Student: What is the target, and where is its site?

Tutor: It is a Streptomyces protein containing a cyclic-phosphate processing receiver domain. The site spans a helix, a strand and nearby loops. Every structure and change in binding here is computed, not measured.

Student: The target sequence is: MAGLYIDDLRNPQQPLDIARNSQEAINYVKQNGCPSYISFDHDLGGDDTAMNFVKWLVEYDMDQNGTVIPENFDFNVHSAN

The starting nanobody, numbered sequentially along its chain, is: EVQLVESGGGLVQTGGSLRLSCTASGSISNFLLMGWYRQVPGTQYELVAGIFRRGRTLYEDSVKGRFTISRDNAKNTLYLQMNSLKPEDTGMYYCAGFSSSSGRRSWGQGTQVTVSS

Here is the predicted structure of the unmutated complex.
């Protein structure tokens, strides 16, 4: 269980934790730390996008003196067909 | 401590194009995310385009289809091709890189883009 799947509609085919929007993903990171893998939907619904989450994550990591994002961090952007 | 230097800004008419370059003093292959930020005076920095280490790109909606981010790891250079420029694209553009190993965001000094109507 080393990853977070961020998607407003779909479920992952792998055993990943799930967030349905940027705020849920933010809460997840604040409570559990940043996982070593994140897969996010390019479009999270409405004006909520993967870019908005990435902006937040980078700023949060800097606010915490670089202790949030792990050294082996990797990510994927998945899309609907 | 990688140093980033932006170039390519200038004055351009509405509808014009500019290509920004960001040359690094060391390897950029270790950055998890590199991007271009812009700041209009009196506002916060806005990440307008990003490129992840594995090549995936992300854009703000206002620049999608007009701006293209790319990088050349062999030359330690990040690019932003800006087409169909609008007056609202005017601002100071900064190259930034994020590396988890240092825990710090590296910034350039910025390059001014001015789009006249």
């Amino acid at each position: 269980m080393a990853g977070l799947y961020i998607d407003d509609l779909r479920n992952p085919q792998q055993p990943l934790d799930i967030a349905r929007n940027s705020q849920e993903a933010i809460n997840y990171v604040k409570q559990n730390g940043c996982p070593s893998y994140i897969s996010f939907d390019h479009d999270l619904g409405g004006d909520d996008t993967a870019m908005n989450f990435v902006k937040w994550l980078v700023e949060y990591d800097m606010d915490q003196n670089g202790t949030v994002i792990p050294e082996n961090f990797d990510f994927n952007v998945h899309s609907a067909n | 401590e990688v140093q980033l230097v932006e170039s390519g800004g200038g004055l351009v008419q509405t509808g014009g194009s500019l290509r920004l370059s960001c040359t690094a003093s060391g390897s950029i292959s270790n950055f998890l995310l590199m991007g271009w930020y812009r700041q209009v005076p009196g506002t916060q920095y806005e990440l307008v385009a990003g490129i992840f280490r594995r090549g995936r790109t992300l854009y703000e909606d206002s620049v999608k289809g007009r701006f293209t981010i790319s990088r050349d790891n062999a030359k330690n250079t990040l690019y932003l091709q800006m087409n169909s420029l609008k007056p609202e694209d005017t601002g100071m553009y900064y190259c930034a890189g994020f590396s988890s190993s240092s825990g710090r965001r590296s910034w350039g000094q910025g390059t001014q883009v001015t789009v006249s109507s």

This binder has no reliable pose to read contacts from. Does L58V/F98Y reduce its hold?

Tutor: No, the predicted hold becomes firmer. Binder V58, in CDR2, rests against target M51 and F75. Y98, in CDR3, meets target V58, D61 and M62 and hydrogen-bonds to D61, plausibly through its new hydroxyl. Either substitution could be responsible. This candidate becomes the template, the best design so far, on which the next is built.

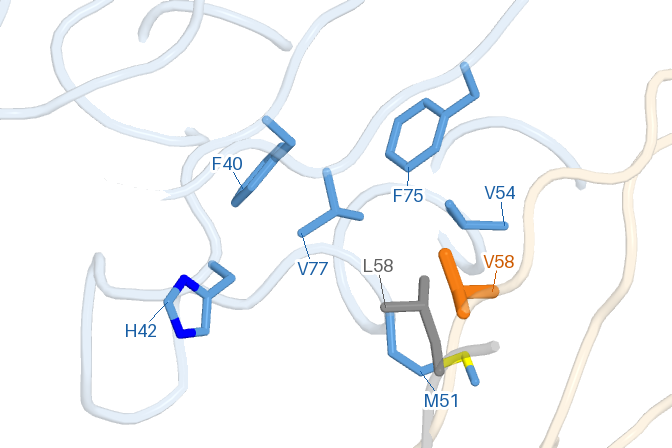
L58V near target M51, V54 and F75, with the old side chain gray, the new one orange and target residues blue. The close-ups each come from a single predicted structure, whose polar contacts are dashed; the text counts only contacts that most of the models share.

Student: Binder F52 lies against target V54 and F75. Would F52D bind better or worse than the template?

Tutor: Far worse, by prediction, with no dependable pose. A charged carboxylate probably suits this hydrophobic patch poorly.

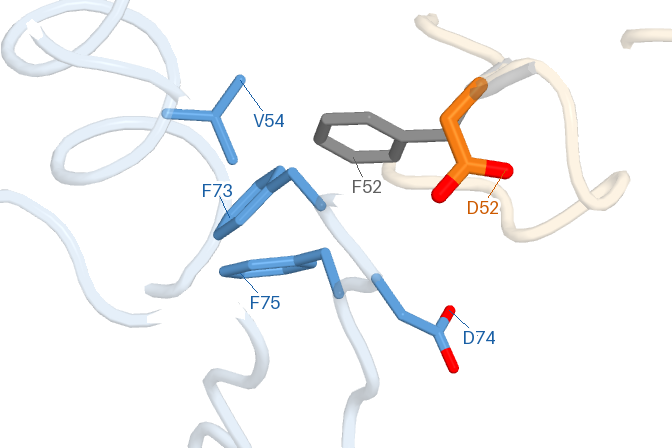
F52D laid onto the earlier pose, near target V54, F73, D74 and F75.

Student: Binder R105 forms a salt bridge with target E59 and touches M62. What is expected of R105A?

Tutor: Probably diminished binding. Alanine keeps no steady contact, and losing the charge pair is the likely cost.

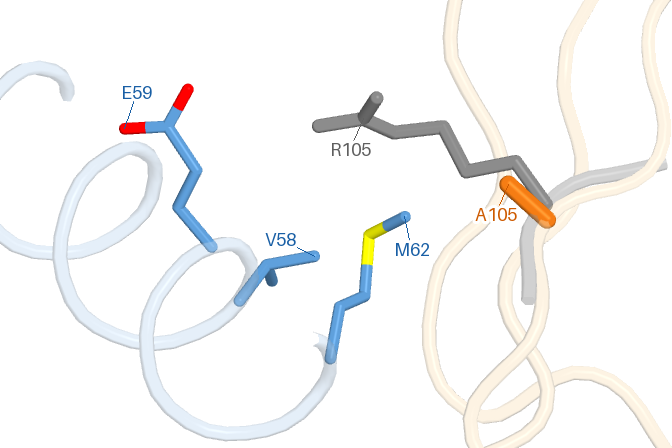
R105A beside target V58, E59 and M62.

Student: In CDR1, L32 contacts target I69 and F73. Is the L32I candidate a better binder?

Tutor: Yes, it is predicted to be better, and becomes the template. Isoleucine touches only target I69, so the contacts alone don't explain the gain.

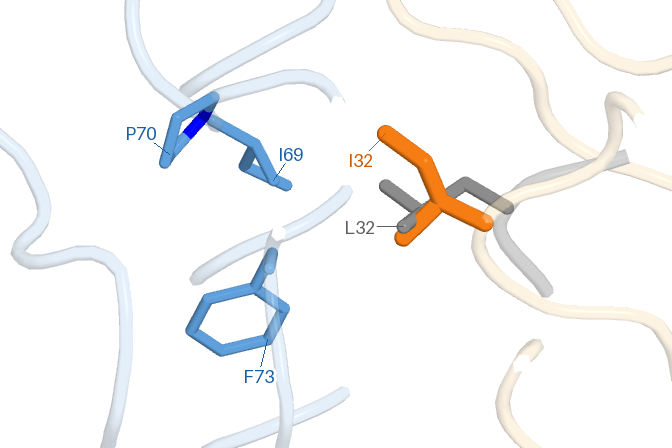
L32I beside target I69, P70 and F73.

Student: Binder F52 now sits against target V54, F73 and F75. Would F52W be a gain or a loss?

Tutor: A predicted loss. Tryptophan keeps those partners, but binder S100 loses its hydrogen bond to the target's I69 backbone. The larger ring may shift the binder.

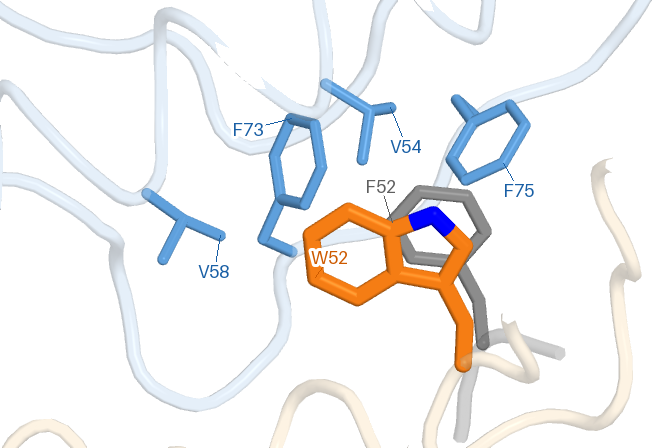
F52W among target V54, V58, F73 and F75.

Student: Binder G103 grazes target M62, N65 and G66. Does G103A weaken the hold?

Tutor: No, the modelled hold tightens, and the template takes this substitution. Alanine settles against target N65 and may stiffen CDR3, although the bond from binder S100 to the target's I69 backbone disappears.

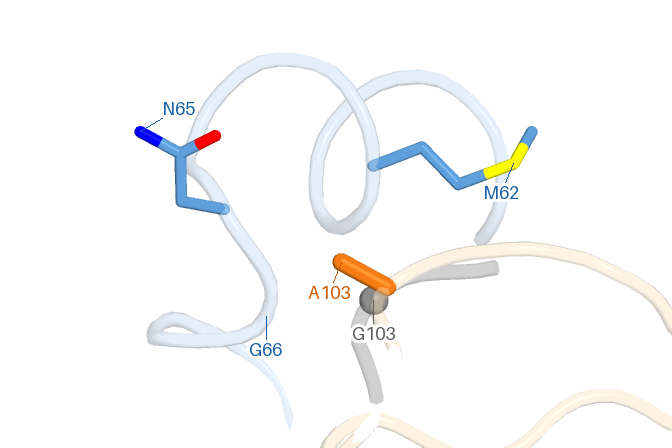
G103A beside target M62, N65 and G66.

Student: Binder R105 still pairs with target E59. Would R105A bind better or worse on this template?

Tutor: Far worse, in the prediction. Alanine only brushes target M62, and binder E60 also loses its salt bridge to target K55. Losing both charge pairs may explain the larger drop.

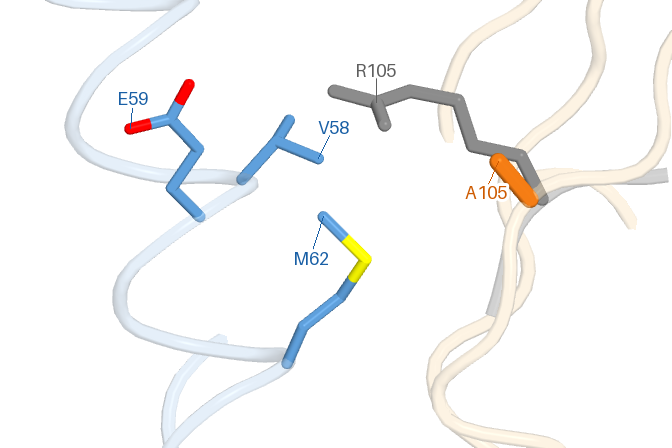
R105A near target V58, E59 and M62.

Student: Binder Y98 contacts target V58, D61 and M62, binder S100 touches target G66, and both hydrogen-bond to D61. What should I expect from Y98L/S100D?

Tutor: Probably greatly diminished binding, and no reliable pose emerges. Leucine cannot supply tyrosine's hydrogen bond, and aspartate may repel target D61, but their effects aren't separated.

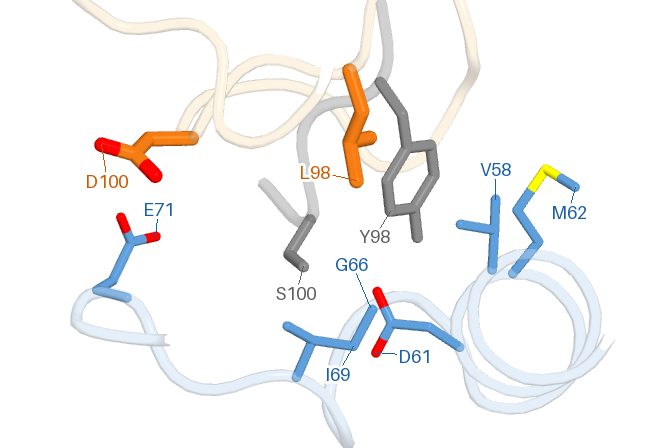
Y98L/S100D laid onto the earlier pose, near target V58, D61, M62 and G66.

Student: Binder L33 skims target V54 and V58, while the binder's own V58 meets target A50 and M51. Does L33N/V58A make a better binder?

Tutor: No, a much poorer one is predicted, with its placement uncertain. Both substitutions remove hydrophobic surface, which may loosen the fit against the helix.

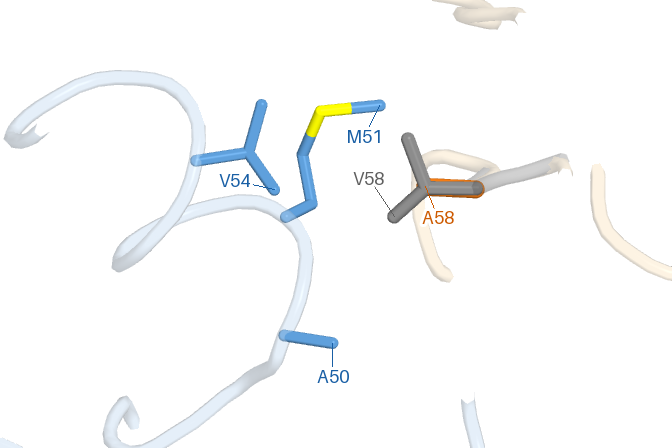
V58A laid onto the earlier pose, near target A50, M51 and V54.

Student: With binder L33 skimming that helix and F52 against target V54, F73 and F75, is L33F/F52L a gain or a loss?

Tutor: A large computed loss. F33 rests on target V54 and V58, and Y98 gains a hydrogen bond to the target's M62 backbone. However, L52 misses target V54, and binder E60 loses its bridge to target K55. Those losses may outweigh the additions.

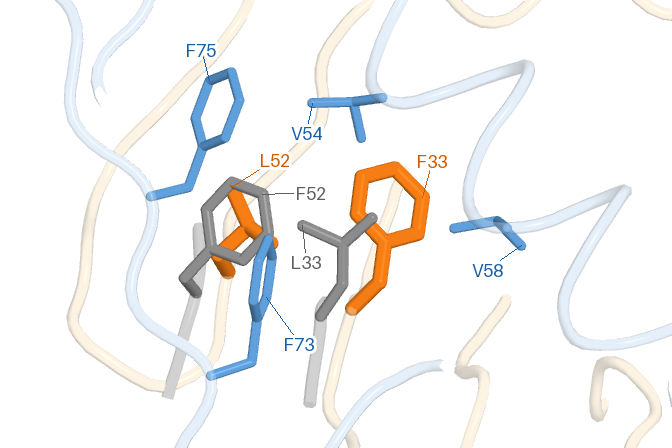
L33F/F52L among target V54, V58, F73 and F75.

Student: Does F52Y, at that same contact with target V54, F73 and F75, reduce the hold?

Tutor: Yes, the predicted hold falls sharply, leaving no trustworthy pose. Burying a hydroxyl among nonpolar side chains may be costly.

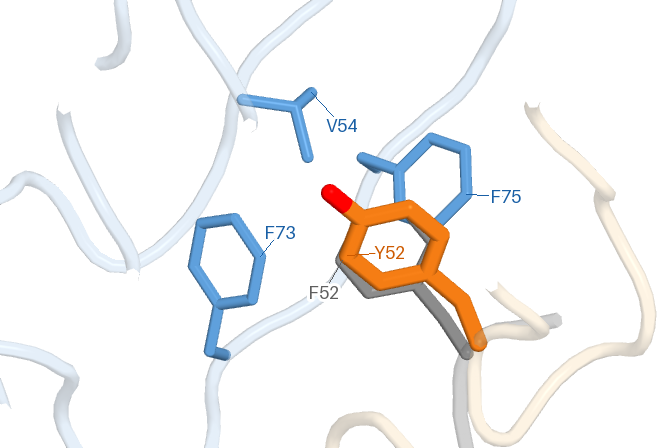
F52Y beside target V54, F73 and F75.

Student: Would F52I, replacing the ring on those three residues, bind better or worse?

Tutor: Far worse, as modelled, again without a settled pose. Isoleucine is hydrophobic, so the patch seems to need a broad, flat ring as well.

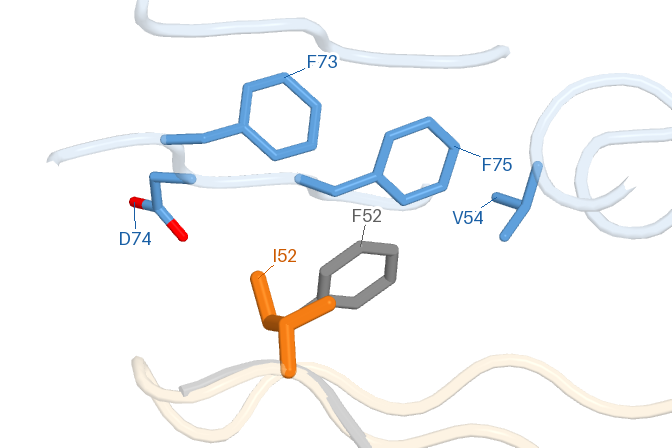
F52I laid onto the earlier pose, near target V54, F73 and F75.

Student: Binder F52 still has those partners, and Y59 lightly touches target M51. What is the expected outcome of F52W/Y59L?

Tutor: Probably improved binding, and both substitutions enter the template. Their own contacts are unchanged, but binder R56 gains a salt bridge to target D74, binder V58 reaches target V54, and Y98 hydrogen-bonds to the target's M62 backbone. The interface may have resettled. F52W alone fared worse before G103A, so its effect may depend on L59, A103 or both.

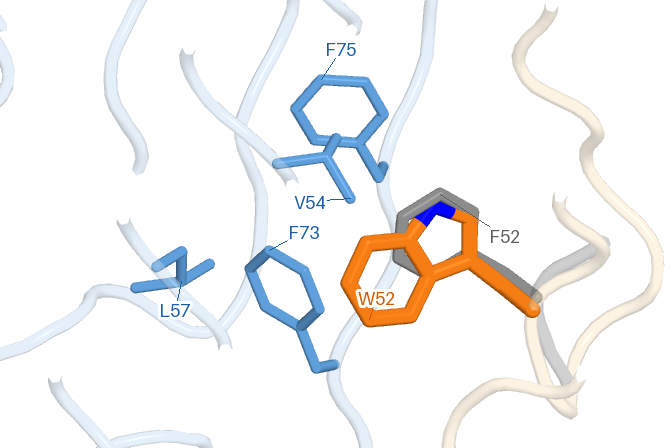
F52W among target V54, L57, F73 and F75.

Student: Binder R54 leans on target D74. Is the R54A candidate better than the template?

Tutor: No, it is predicted to bind much more poorly. Alanine still touches D74, so the contacts don't explain this. Positive charge near that target acid may matter.

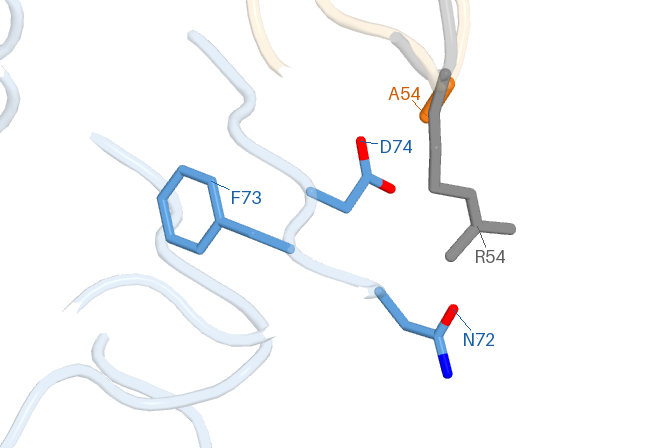
R54A beside target N72, F73 and D74.

Student: Binder I32 touches target I69. Binder R56 bridges to target D74, lies along F75 and N76, and hydrogen-bonds to N76. Is I32F/R56K a gain or a loss?

Tutor: A large predicted loss, with no clear pose. Lysine keeps the charge but may not reproduce arginine's bonding, or phenylalanine may crowd the target loop.

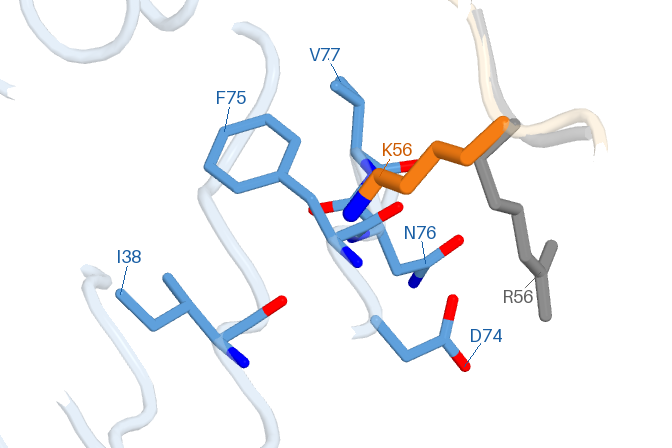
R56K laid onto the earlier pose, near target D74, F75 and N76.

Student: Binder R54 meets target D74, and Y98 bonds to target D61 and the M62 backbone. Does R54I/Y98F loosen the hold?

Tutor: Yes, the computed hold is far weaker, and the pose is unresolved. Removing the charge, the hydroxyl or both could be responsible.

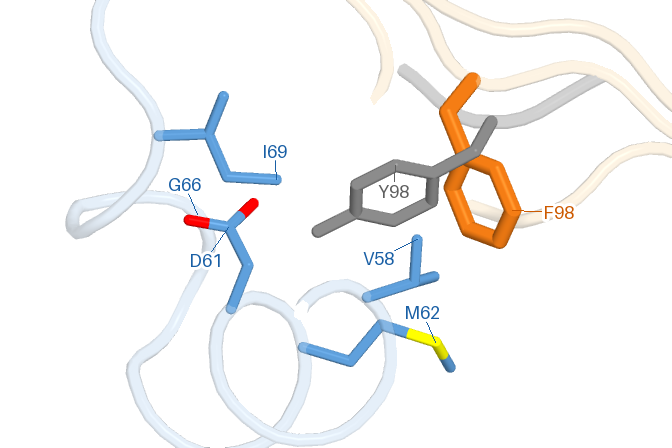
Y98F laid onto the earlier pose, near target V58, D61 and M62.

Student: With binder I32 on target I69 and Y98 making those same bonds, would I32L/Y98H bind better or worse?

Tutor: Far worse, by prediction. L32 touches target I69 and E71. H98 keeps tyrosine's contacts except the bond to the target's M62 backbone. Binder V58 trades target A50 for F75, and S101 gains a backbone hydrogen bond with target G66, while binder S100 and A103 stop resting on target G66 and N65. The shorter ring may rearrange CDR3, though I32L also undoes an earlier gain.

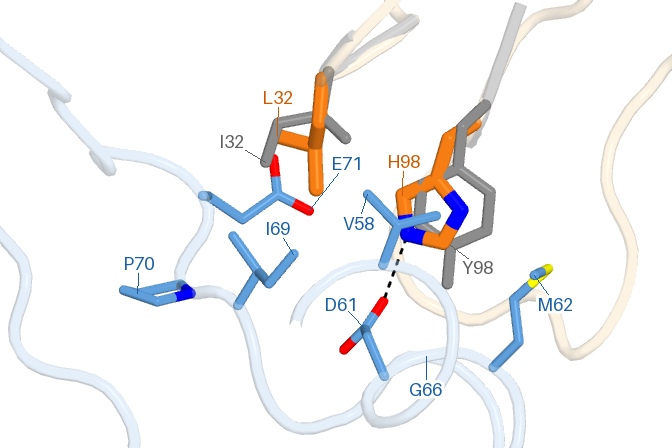
I32L/Y98H near target V58, D61, M62, I69 and E71.

Student: Which design is best overall?

Tutor: The one carrying L32I/F52W/L58V/Y59L/F98Y/G103A. It is predicted to bind far better than the start, with a confidently modelled interface. Its sequence is: EVQLVESGGGLVQTGGSLRLSCTASGSISNFILMGWYRQVPGTQYELVAGIWRRGRTVLEDSVKGRFTISRDNAKNTLYLQMNSLKPEDTGMYYCAGYSSSSARRSWGQGTQVTVSS

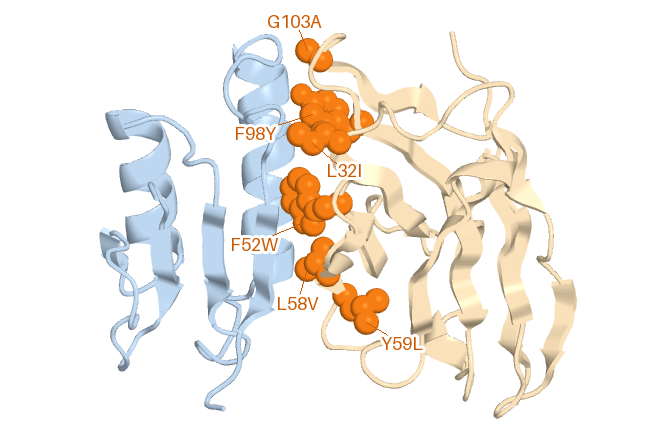
The final complex, with the target pale blue, the binder pale orange and side chains that differ from the start as orange spheres.

Student: What does this target want from a binder?

Tutor: The predictions favor a hydrophobic center with polar partners around it. Binder position 52 needs a largely nonpolar aromatic ring against target V54, F73 and F75: phenylalanine or, in the final setting, tryptophan. Around it, binder I32 covers target I69, binder V58 covers target A50, M51 and V54, and framework L47 meets target M51 and K55.

In CDR3, they favor Y98 and S100 as hydrogen-bond partners for target D61, and a small alanine at 103 against target N65. Complementary charges complete the interface: binder R54 and R56 by target D74, R105 with target E59, and E60 with target K55.

They disfavor trimming R54 or R105 to alanine and placing aspartate, tyrosine or isoleucine at 52. Every candidate replacing binder Y98 or L33 also fares far worse, though each carries a second substitution that could share the blame.